# Shaping an antibody interface against PhnB

A phenylalanine projects from a helix of the PhnB protein from Actinomycetes, near strands that mix acidic and hydrophobic side chains. This surface is the target, and the binder is an antibody Fv with a heavy chain (HC) and a light chain (LC). All structures and effects on binding here are computed, not measured.

Target sequence: MGSHLNPYLGFTGDARQAMEFYRDVFGGELELGTVADFGSPDAPNAEAVMHARLDTTDGYTLMAWDVPAGFPHQPGNNVAVYLGGGDELRGHFERLAVGGTVTMPLDKQAWGDEAGSLVDRFGVNWMVNIPAERP

Starting design: VH: EVTLKESGPALVKPTQTLTLTCTFSGFPPSQKSLNFGWIRQPPGKALEWLANISSSDRKDYNPSLKNRLTISKDTSKNQVVLTMTNMDPVDTATYYCARVIFGRLNVWGQGTMVTVSS VL: DIQMTQSPSSLSASVGDRVTITCLASEDIDDDLAWYQQKPGKAPKLLIYAADSLLSGVPSRFSGSGSGTDYTLTISSLQPEDFATYYCQQTYDLPLTFGGGTKVEIK

Predicted starting complex, target first:
């Protein structure tokens, strides 16, 4: 009904692996279609992901594709996928960090919340914020 | 090459339970996000969606037939199974299985004709 | 349930003709519409998804258009192999529903 906003992640050949990893982290329903699925099973890139969608158990939606050859795309990192929520995010942060680089450890910050950031093994930037509990 | 093939009885008597099996092949072993569906078409009539099953075992049924349908999947055998209870002559149709991608039916089996007759 | 109304139910045309088939959804389906071609004795084949996107290998004479509730399949220059029955399908919401079909026949 209304508009929505979701991350649409571009990968250079490993979108399937990335989205399966995110499904393992977040749970939910992953659906994807490849070049082969859309009628080109003999193409050199037959297994490339044309579109993938993960609807996580927590209600998030992530989308992805393998960026076509020659598409004007450079992976860049002035954007992070931001997760705000409760204690479950500690587990997500730890799992997203496997094979990646923690750029800010998940710890209490000056503004009172617990927050951290990382770049995962597929190059995606994540930020996590867990609000402080109030008496 | 991705293929889907339906198998099951060609003739069923009224009130009996129909069991149809869809055998799929040609997908990479690493591909775990496979959704399938069943569709039927009475002779000379339009297509009717019956059920879908997702890779995570989510099942969706046509509500007009919900109490009669069960869909299941055995990934170790590369099979999707549809069971339809209390068959009636109006259920005479060609039954298709299909690969489902975002609700679209990208690859279809050849279909199997099921006649319901006393 | 979203009802799909397809028109005409049948038409006769000659090779080379421009053919237009319409599909009306009972509510806005946000371009979540597919078109299928079915030849006698064969399973349907997906031609178009997302209202206007041609599946790989589908001839360019096929095109889809429309938005909201109103959708159209056009065959710009009908060929002998295009005589078939065409179905629309909405993929917006469950239950998945099909139009009643349009039979395209040789005049």
């Amino acid at each position: 009904m209304g508009s929505h906003l979701n991350p649409y992640l571009g990968f250079t050949g490993d979108a399937r692996q990335a989205m399966e990893f995110y499904r393992d982290v977040f749970g939910g329903e992953l659906e994807l279609g490849t070049v082969a699925d859309f009628g080109s099973p003999d193409a050199p890139n037959a297994e490339a992901v044309m579109h993938a969608r993960l609807d996580t158990t927590d209600g998030y939606t992530l989308m992805a594709w393998d960026v076509p050859a020659g598409f004007p795309h450079q992976p860049g990192n002035n954007v992070a996928v931001y997760l705000g929520g409760g204690d479950e995010l500690r587990g997500h942060f730890e799992r997203l960090a496997v094979g990646g680089t923690v750029t800010m450890p998940l710890d209490k910050q000056a503004w009172g919340d617990e927050a951290g950031s990382l770049v995962d093994r597929f190059g995606v930037n994540w930020m996590v914020n867990i609000p402080a509990e109030r008496p | 090459e991705v293929t889907l093939k339906e198998s099951g009885p060609a003739l069923v008597k009224p009130t009996q339970t129909l069991t149809l099996t869809c055998t799929f092949s040609g997908f990479p072993p690493s591909q775990k996000s496979l959704n399938f569906g069943w569709i039927r078409q009475p002779p000379g009539k339009a297509l009717e969606w019956l059920a879908n099953i997702s890779s995570s075992d989510r099942k969706d049924y046509n509500p007009s037939l919900k109490n009669r349908l069960t869909i299941s999947k055995d990934t170790s055998k590369n099979q999707v199974v549809l069971t339809m209870t209390n068959m009636d002559p109006v259920d005479t149709a060609t039954y298709y299985c299909a690969r489902v991608i975002f609700g679209r039916l990208n690859v279809w089996g050849q279909g199997t004709m099921v006649t319901v007759s006393s | 349930d979203i009802q799909m109304t397809q028109s005409p139910s049948s038409l006769s045309a000659s090779v080379g003709d421009r053919v237009t088939i319409t599909c009306l959804a009972s509510e806005d389906i946000d371009d979540d519409l597919a078109w299928y071609q079915q030849k006698p004795g064969k399973a349907p084949k997906l031609l178009i998804y997302a209202a206007d996107s041609l599946l790989s290998g589908v001839p360019s004479r096929f095109s889809g258009s429309g938005s909201g509730t109103d959708y159209t399949l056009t065959i710009s220059s009908l060929q002998p192999e295009d005589f078939a029955t065409y179905y629309c399908q909405q993929t917006y919401d469950l239950p998945l529903t099909f139009g009643g079909g349009t039979k395209v026949e040789i005049k």

Numbering runs sequentially along each chain, not by an antibody scheme. At the start, HC Ile101, LC Tyr49 and LC Leu55 surround target Phe38, and HC Arg99 pairs with target Asp37. Along the strands, HC Ser54 and Ser56 hydrogen-bond to target Glu29, while HC Asn35 and the backbone of HC Phe102 do so to target Glu31. Each trial modifies the best design so far, called the incumbent.

## Trial 1: HC G103K and LC L55N

With HC G103K and LC L55N, the modelled interaction gets weaker. In the incumbent, HC Gly103 grazes target Glu31 and LC Leu55 rests against target Phe38. The variant cannot be placed reliably, so its contacts are unknown. Lysine may strain a loop that relies on glycine's flexibility, or polar asparagine may suit the aromatic ring poorly.

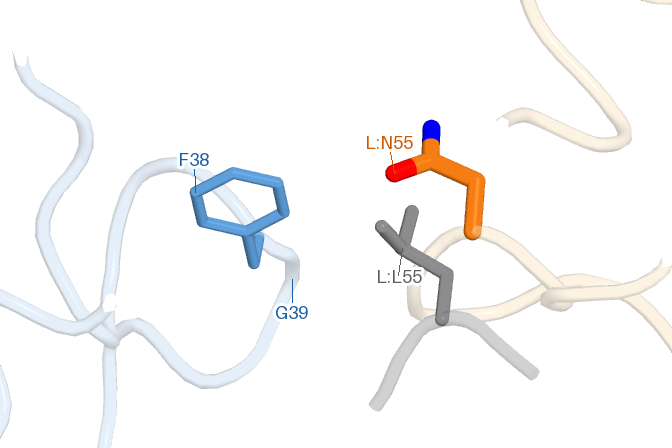
LC L55N beside target Phe38 and Gly39, with the old side chain gray, the new one orange and target residues blue. Each close-up shows one of several predicted models, with close polar atoms joined by dashes; some don't hold up in repeat predictions, and the text doesn't count them.

## Trial 2: LC Y49I/S56Q

LC Y49I/S56Q is predicted to be harmless, but brings no gain and is not kept. Isoleucine at this framework position meets target Phe38 as tyrosine does, suggesting that a ring is not essential. LC Gln56 retains the hydrogen bond to target Ser40 but gives up the backbone bond to Phe38 and the contact with Gly39.

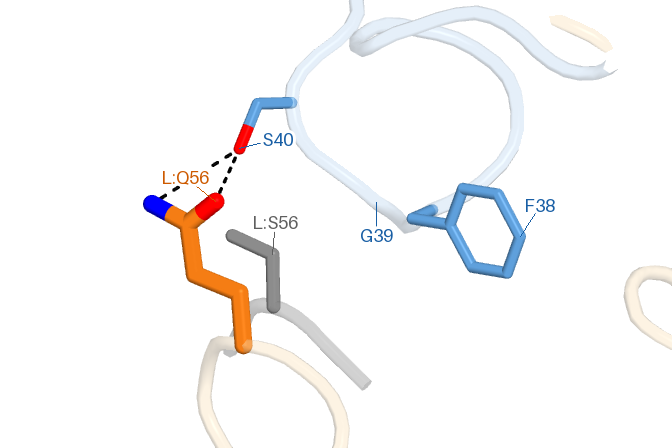
LC S56Q with target Phe38, Gly39 and Ser40.

## Trial 3: HC I101H

HC I101H is expected to hurt. The isoleucine, in CDR-H3, lies against target Gly33, Asp37 and Phe38, whereas histidine yields no trustworthy arrangement of the complex. A flat, polar ring is plausibly a poor substitute for an aliphatic side chain here.

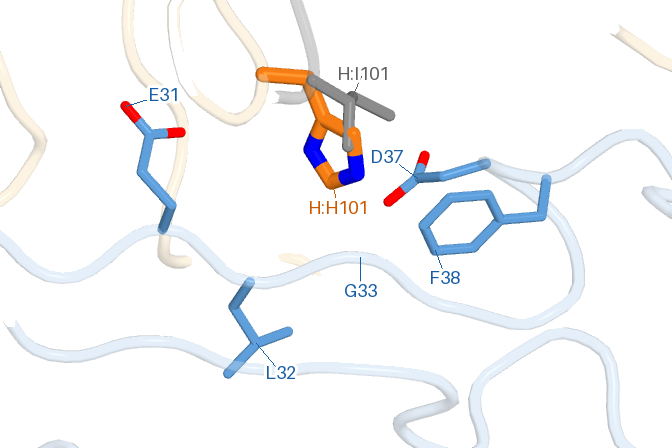
HC I101H near target Gly33, Asp37 and Phe38.

## Trial 4: HC S30H and LC S56T

The predicted effect of HC S30H with LC S56T is neutral, so the starting design stays. HC Ser30 only brushes target Glu20, and histidine is similarly peripheral to Arg16, Glu20 and Glu47. LC Thr56 preserves the backbone bond to target Phe38 and the contact with Gly39. It loses the hydrogen bond to target Ser40, which appears dispensable.

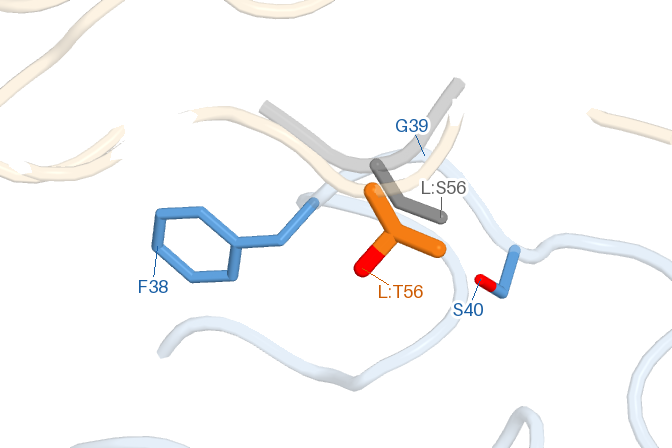
LC S56T alongside target Phe38, Gly39 and Ser40.

## Trial 5: HC N35K

With HC N35K, the modelled interaction gets stronger. Asparagine's hydrogen bond to target Glu31 gives way to a salt bridge and packing against the same residue. Lysine's length and positive charge probably make it the better partner for this carboxylate. Nearby, HC Ser30 gains a hydrogen bond to target Glu20, and HC Lys32 contacts Glu20 and pairs with target Asp24. This variant becomes the incumbent.

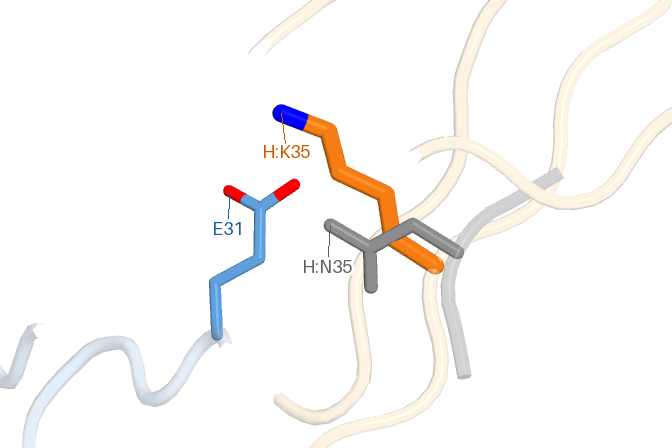
HC N35K and target Glu31.

## Trial 6: HC K35N/F102W

HC K35N/F102W is predicted to be harmful. The salt bridge to target Glu31 reverts to a hydrogen bond, and the bridge from HC Lys32 to target Asp24 disappears. HC Trp102 keeps phenylalanine's contacts with target Glu31, Leu32 and His51 but loses Arg53. Undoing the previous change could explain the result, so tryptophan's own effect is uncertain.

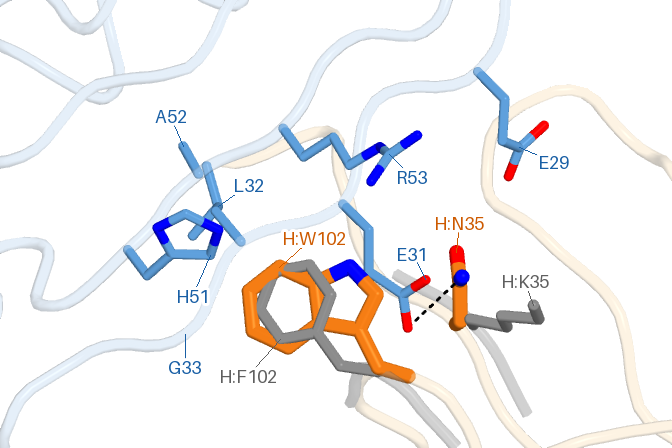
HC K35N/F102W among target Glu31, Leu32, His51 and Arg53.

## Trial 7: HC S33V/I101V

HC S33V/I101V is expected to help, and both changes carry forward. In CDR-H1, Ser33 hydrogen-bonds to target Arg16 and touches Leu30 and Leu32. Valine drops that bond, keeps both leucines and adds target Glu20 and Glu31. The shorter HC Val101 retains target Asp37 and Phe38 but leaves Gly33. A nonpolar partner for the two leucines is an appealing explanation, although neither change is tested alone.

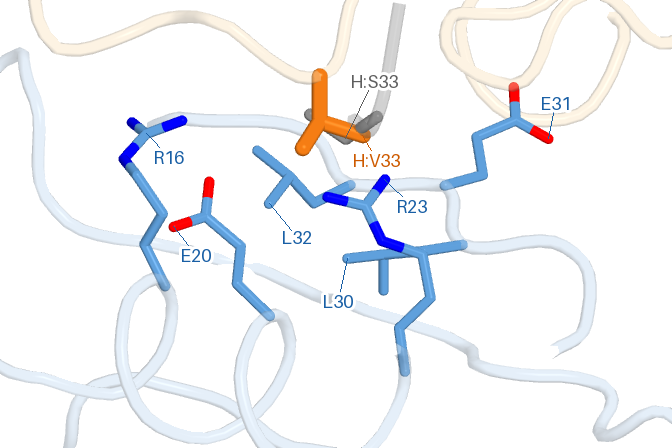
HC S33V with target Arg16, Glu20, Leu30, Glu31 and Leu32.

## Trial 8: HC V33T and LC L55F

Combining HC V33T with LC L55F has a negative predicted effect. Threonine still meets target Leu30 and Leu32 and now hydrogen-bonds to Glu20, but loses valine's contact with Glu31. LC Phe55 keeps target Phe38 and adds Gly39. A hydroxyl beside the leucines, or extra bulk beside the ring, may cost more than these new contacts return.

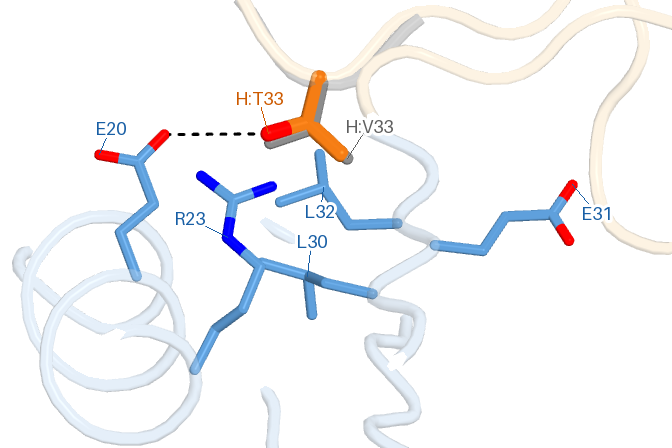
HC V33T near target Glu20, Leu30, Glu31 and Leu32.

## Trial 9: HC R58M

HC R58M leaves the modelled interaction about as strong as before and is not adopted. At this CDR-H2 position, arginine and methionine both lean on target Glu29. Arginine forms no salt bridge there, which may be why a long, uncharged side chain serves equally well.

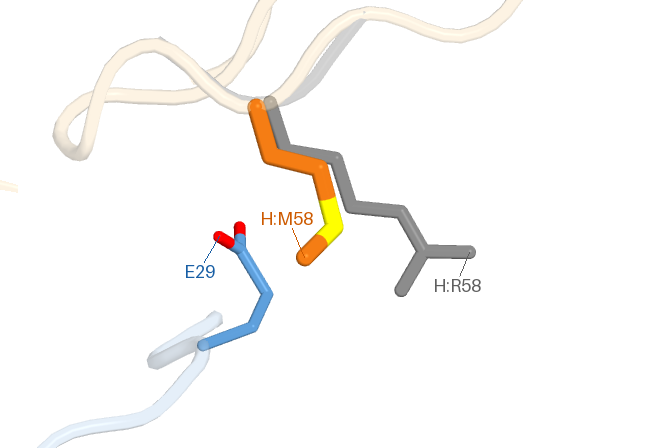
HC R58M beside target Glu29.

## Trial 10: HC K59Q/R104I

The predicted effect of HC K59Q/R104I is positive, and the pair joins the incumbent. HC position 59 makes no lasting target contact with either side chain. Neither does HC Arg104, but isoleucine there reaches target Phe38. Added hydrophobic cover for the ring may outweigh the contacts lost elsewhere, including HC Val101 with target Asp37, though an indirect contribution from HC Gln59 remains possible.

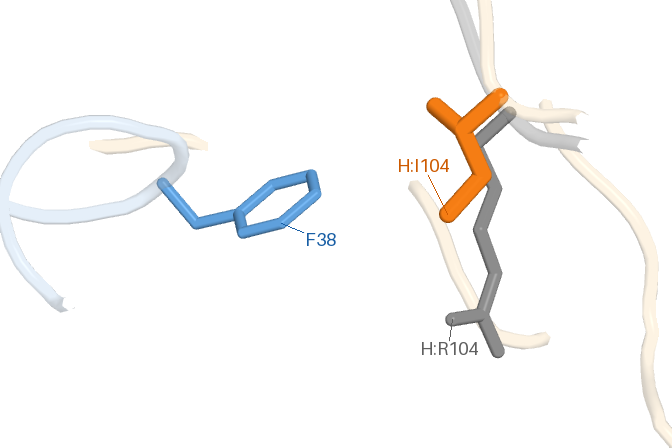
HC R104I and target Phe38.

## Trial 11: HC K32W and LC S56V

HC K32W with LC S56V is expected to hurt. Neither lysine nor tryptophan at HC position 32 engages the target consistently in this background. LC Val56 keeps serine's backbone bond to target Phe38 and its contact with Gly39. Elsewhere, HC Val33 loses target Glu31 while HC Val101 regains Asp37. These small shifts offer no clear explanation.

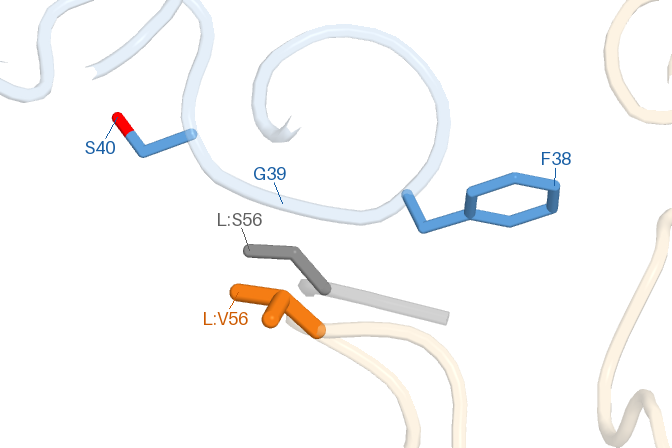
LC S56V with target Phe38, Gly39 and Ser40.

## Trial 12: HC V101L and LC S56N

Together, HC V101L and LC S56N are predicted to be harmless, and the incumbent stands. Where valine touches only target Phe38, leucine also reaches Gly33 and Asp37. LC Asn56 adds a hydrogen bond to target Ser40. However, HC Phe102 loses target Ala52 and Arg53, and HC Ile104 loses Phe38, so gains and losses may cancel.

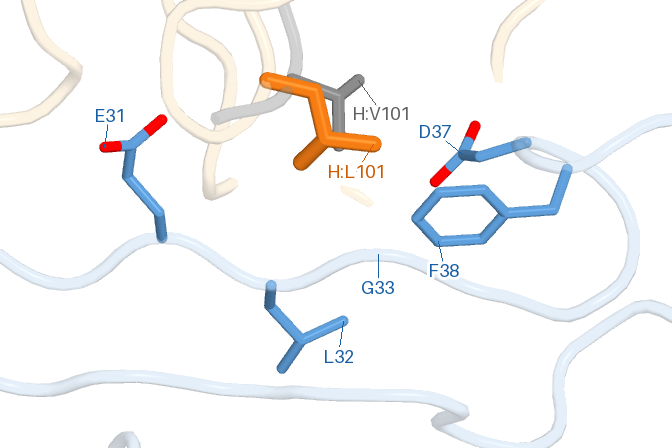
HC V101L beside target Gly33, Asp37 and Phe38.

## Trial 13: HC V101Y

HC V101Y makes the modelled interaction weaker. Tyrosine keeps valine's contact with target Phe38 and extends to Leu32, Gly33 and Met50, while neighbouring HC Phe102 loses target Leu32 and Ala52. The large ring seems to gain its contacts at its neighbour's expense. As with histidine, an aromatic side chain appears ill suited to this position.

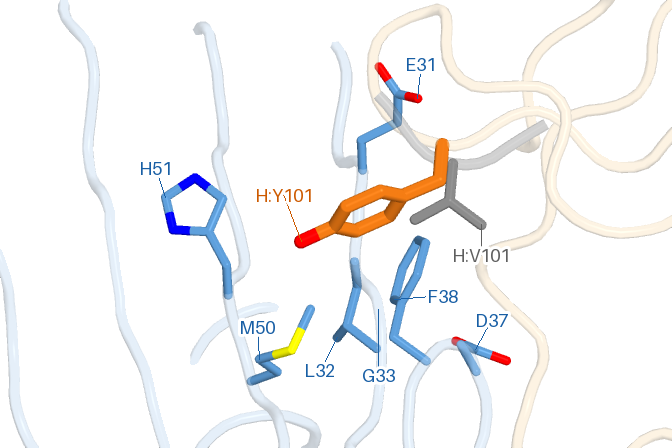
HC V101Y among target Leu32, Gly33, Phe38 and Met50.

## Trial 14: HC S30E/V101Y

For HC S30E/V101Y, the predicted effect is negative. HC position 30 stays at the rim, exchanging faint contact with target Arg16 and Glu47 for faint contact with Glu20. Tyrosine sits as in the previous trial, HC Phe102 suffers the same losses, and HC Ile104 also leaves target Phe38. Tyrosine is the likely cause, and glutamate does not compensate for it.

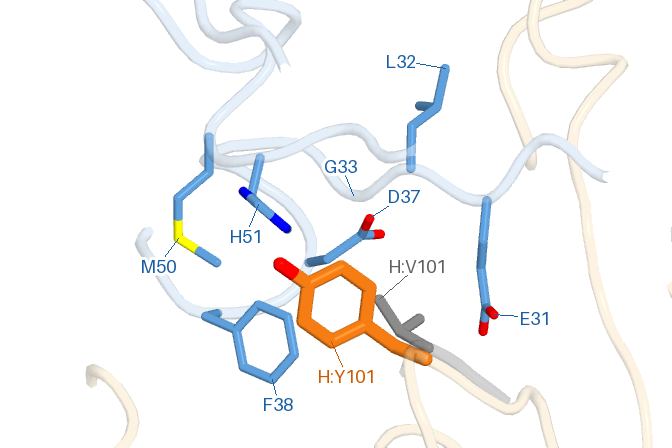
HC V101Y with target Leu32, Gly33, Phe38 and Met50.

## Trial 15: HC N106V

HC N106V is expected to make little difference and is not retained. Asparagine's hydrogen bond to the backbone of target Asp37 is replaced by valine's packing against Phe38. At this end of CDR-H3, the polar and nonpolar options seem to be of similar value.

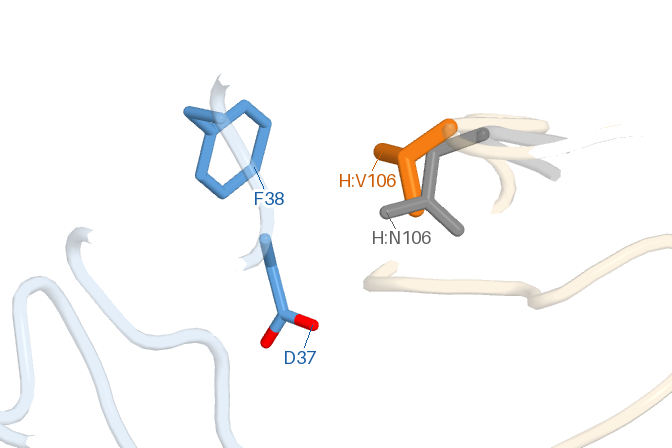
HC N106V near target Asp37 and Phe38.

## Trial 16: HC K35N/V101L

HC K35N/V101L is predicted to be harmful. Asparagine again reduces the salt bridge with target Glu31 to a hydrogen bond. Leucine adds target Gly33 and Asp37, while HC Phe102 loses Ala52 and Arg53 and HC Ile104 loses Phe38. Since those shifts are tolerated in trial 12, removing the lysine is the likelier cause.

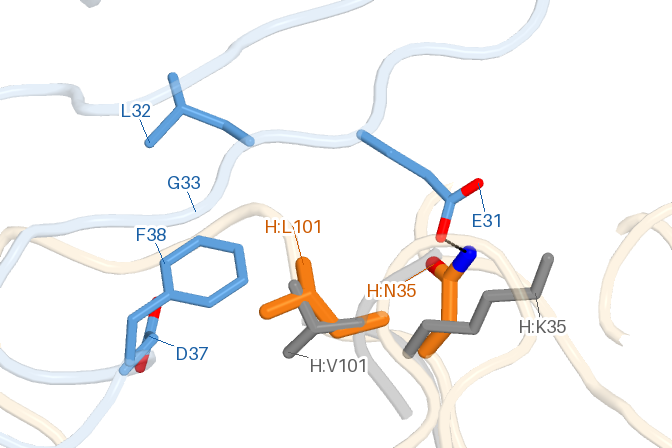
HC K35N/V101L with target Glu31, Gly33, Asp37 and Phe38.

## The final design

The overall best is the design from trial 10, which carries HC S33V/N35K/K59Q/I101V/R104I and the original LC. Its modelled interaction is far stronger than that of the start, and its interface is predicted with moderate confidence.

Final design: VH: EVTLKESGPALVKPTQTLTLTCTFSGFPPSQKVLKFGWIRQPPGKALEWLANISSSDRQDYNPSLKNRLTISKDTSKNQVVLTMTNMDPVDTATYYCARVVFGILNVWGQGTMVTVSS VL: DIQMTQSPSSLSASVGDRVTITCLASEDIDDDLAWYQQKPGKAPKLLIYAADSLLSGVPSRFSGSGSGTDYTLTISSLQPEDFATYYCQQTYDLPLTFGGGTKVEIK

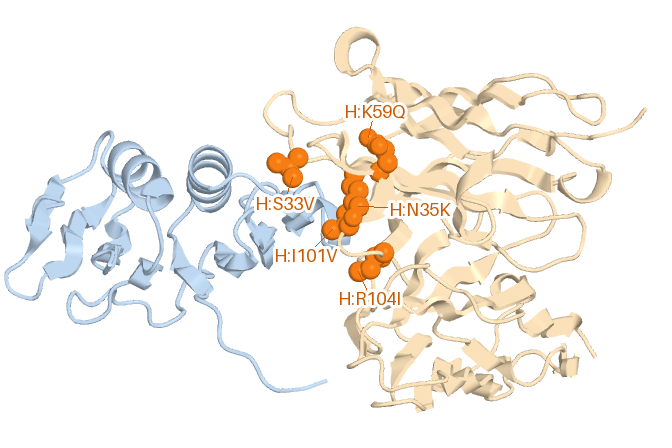
The final complex, with the target pale blue, the binder pale orange and side chains that differ from the start as orange spheres.

## What this target wants from a binder

On the strands, the predictions favor a positive charge facing target Glu31. Lysine at HC position 35 supplies it and is the only helpful change tested alone. They also favor the combination that puts a small nonpolar valine at HC position 33 against target Leu30 and Leu32. The best design keeps HC Phe102 spread from target Glu31 to Arg53, HC Ser54 and Ser56 bonded to target Glu29, and HC Arg99 paired with target Asp37, although the serines and arginine are never varied.

Around target Phe38, the predictions favor a hydrophobic collar, with aliphatic side chains at HC positions 101 and 104 and LC position 55, alongside LC Tyr49. HC positions 58 and 106 tolerate some variation.

They disfavor histidine or tyrosine at HC position 101 and a return to asparagine at HC position 35. Paired changes also suggest caution with threonine at HC position 33 and with replacing HC Gly103 or LC Leu55. A side chain that touches more of the target does not necessarily improve predicted binding, especially when its neighbours lose contacts in return.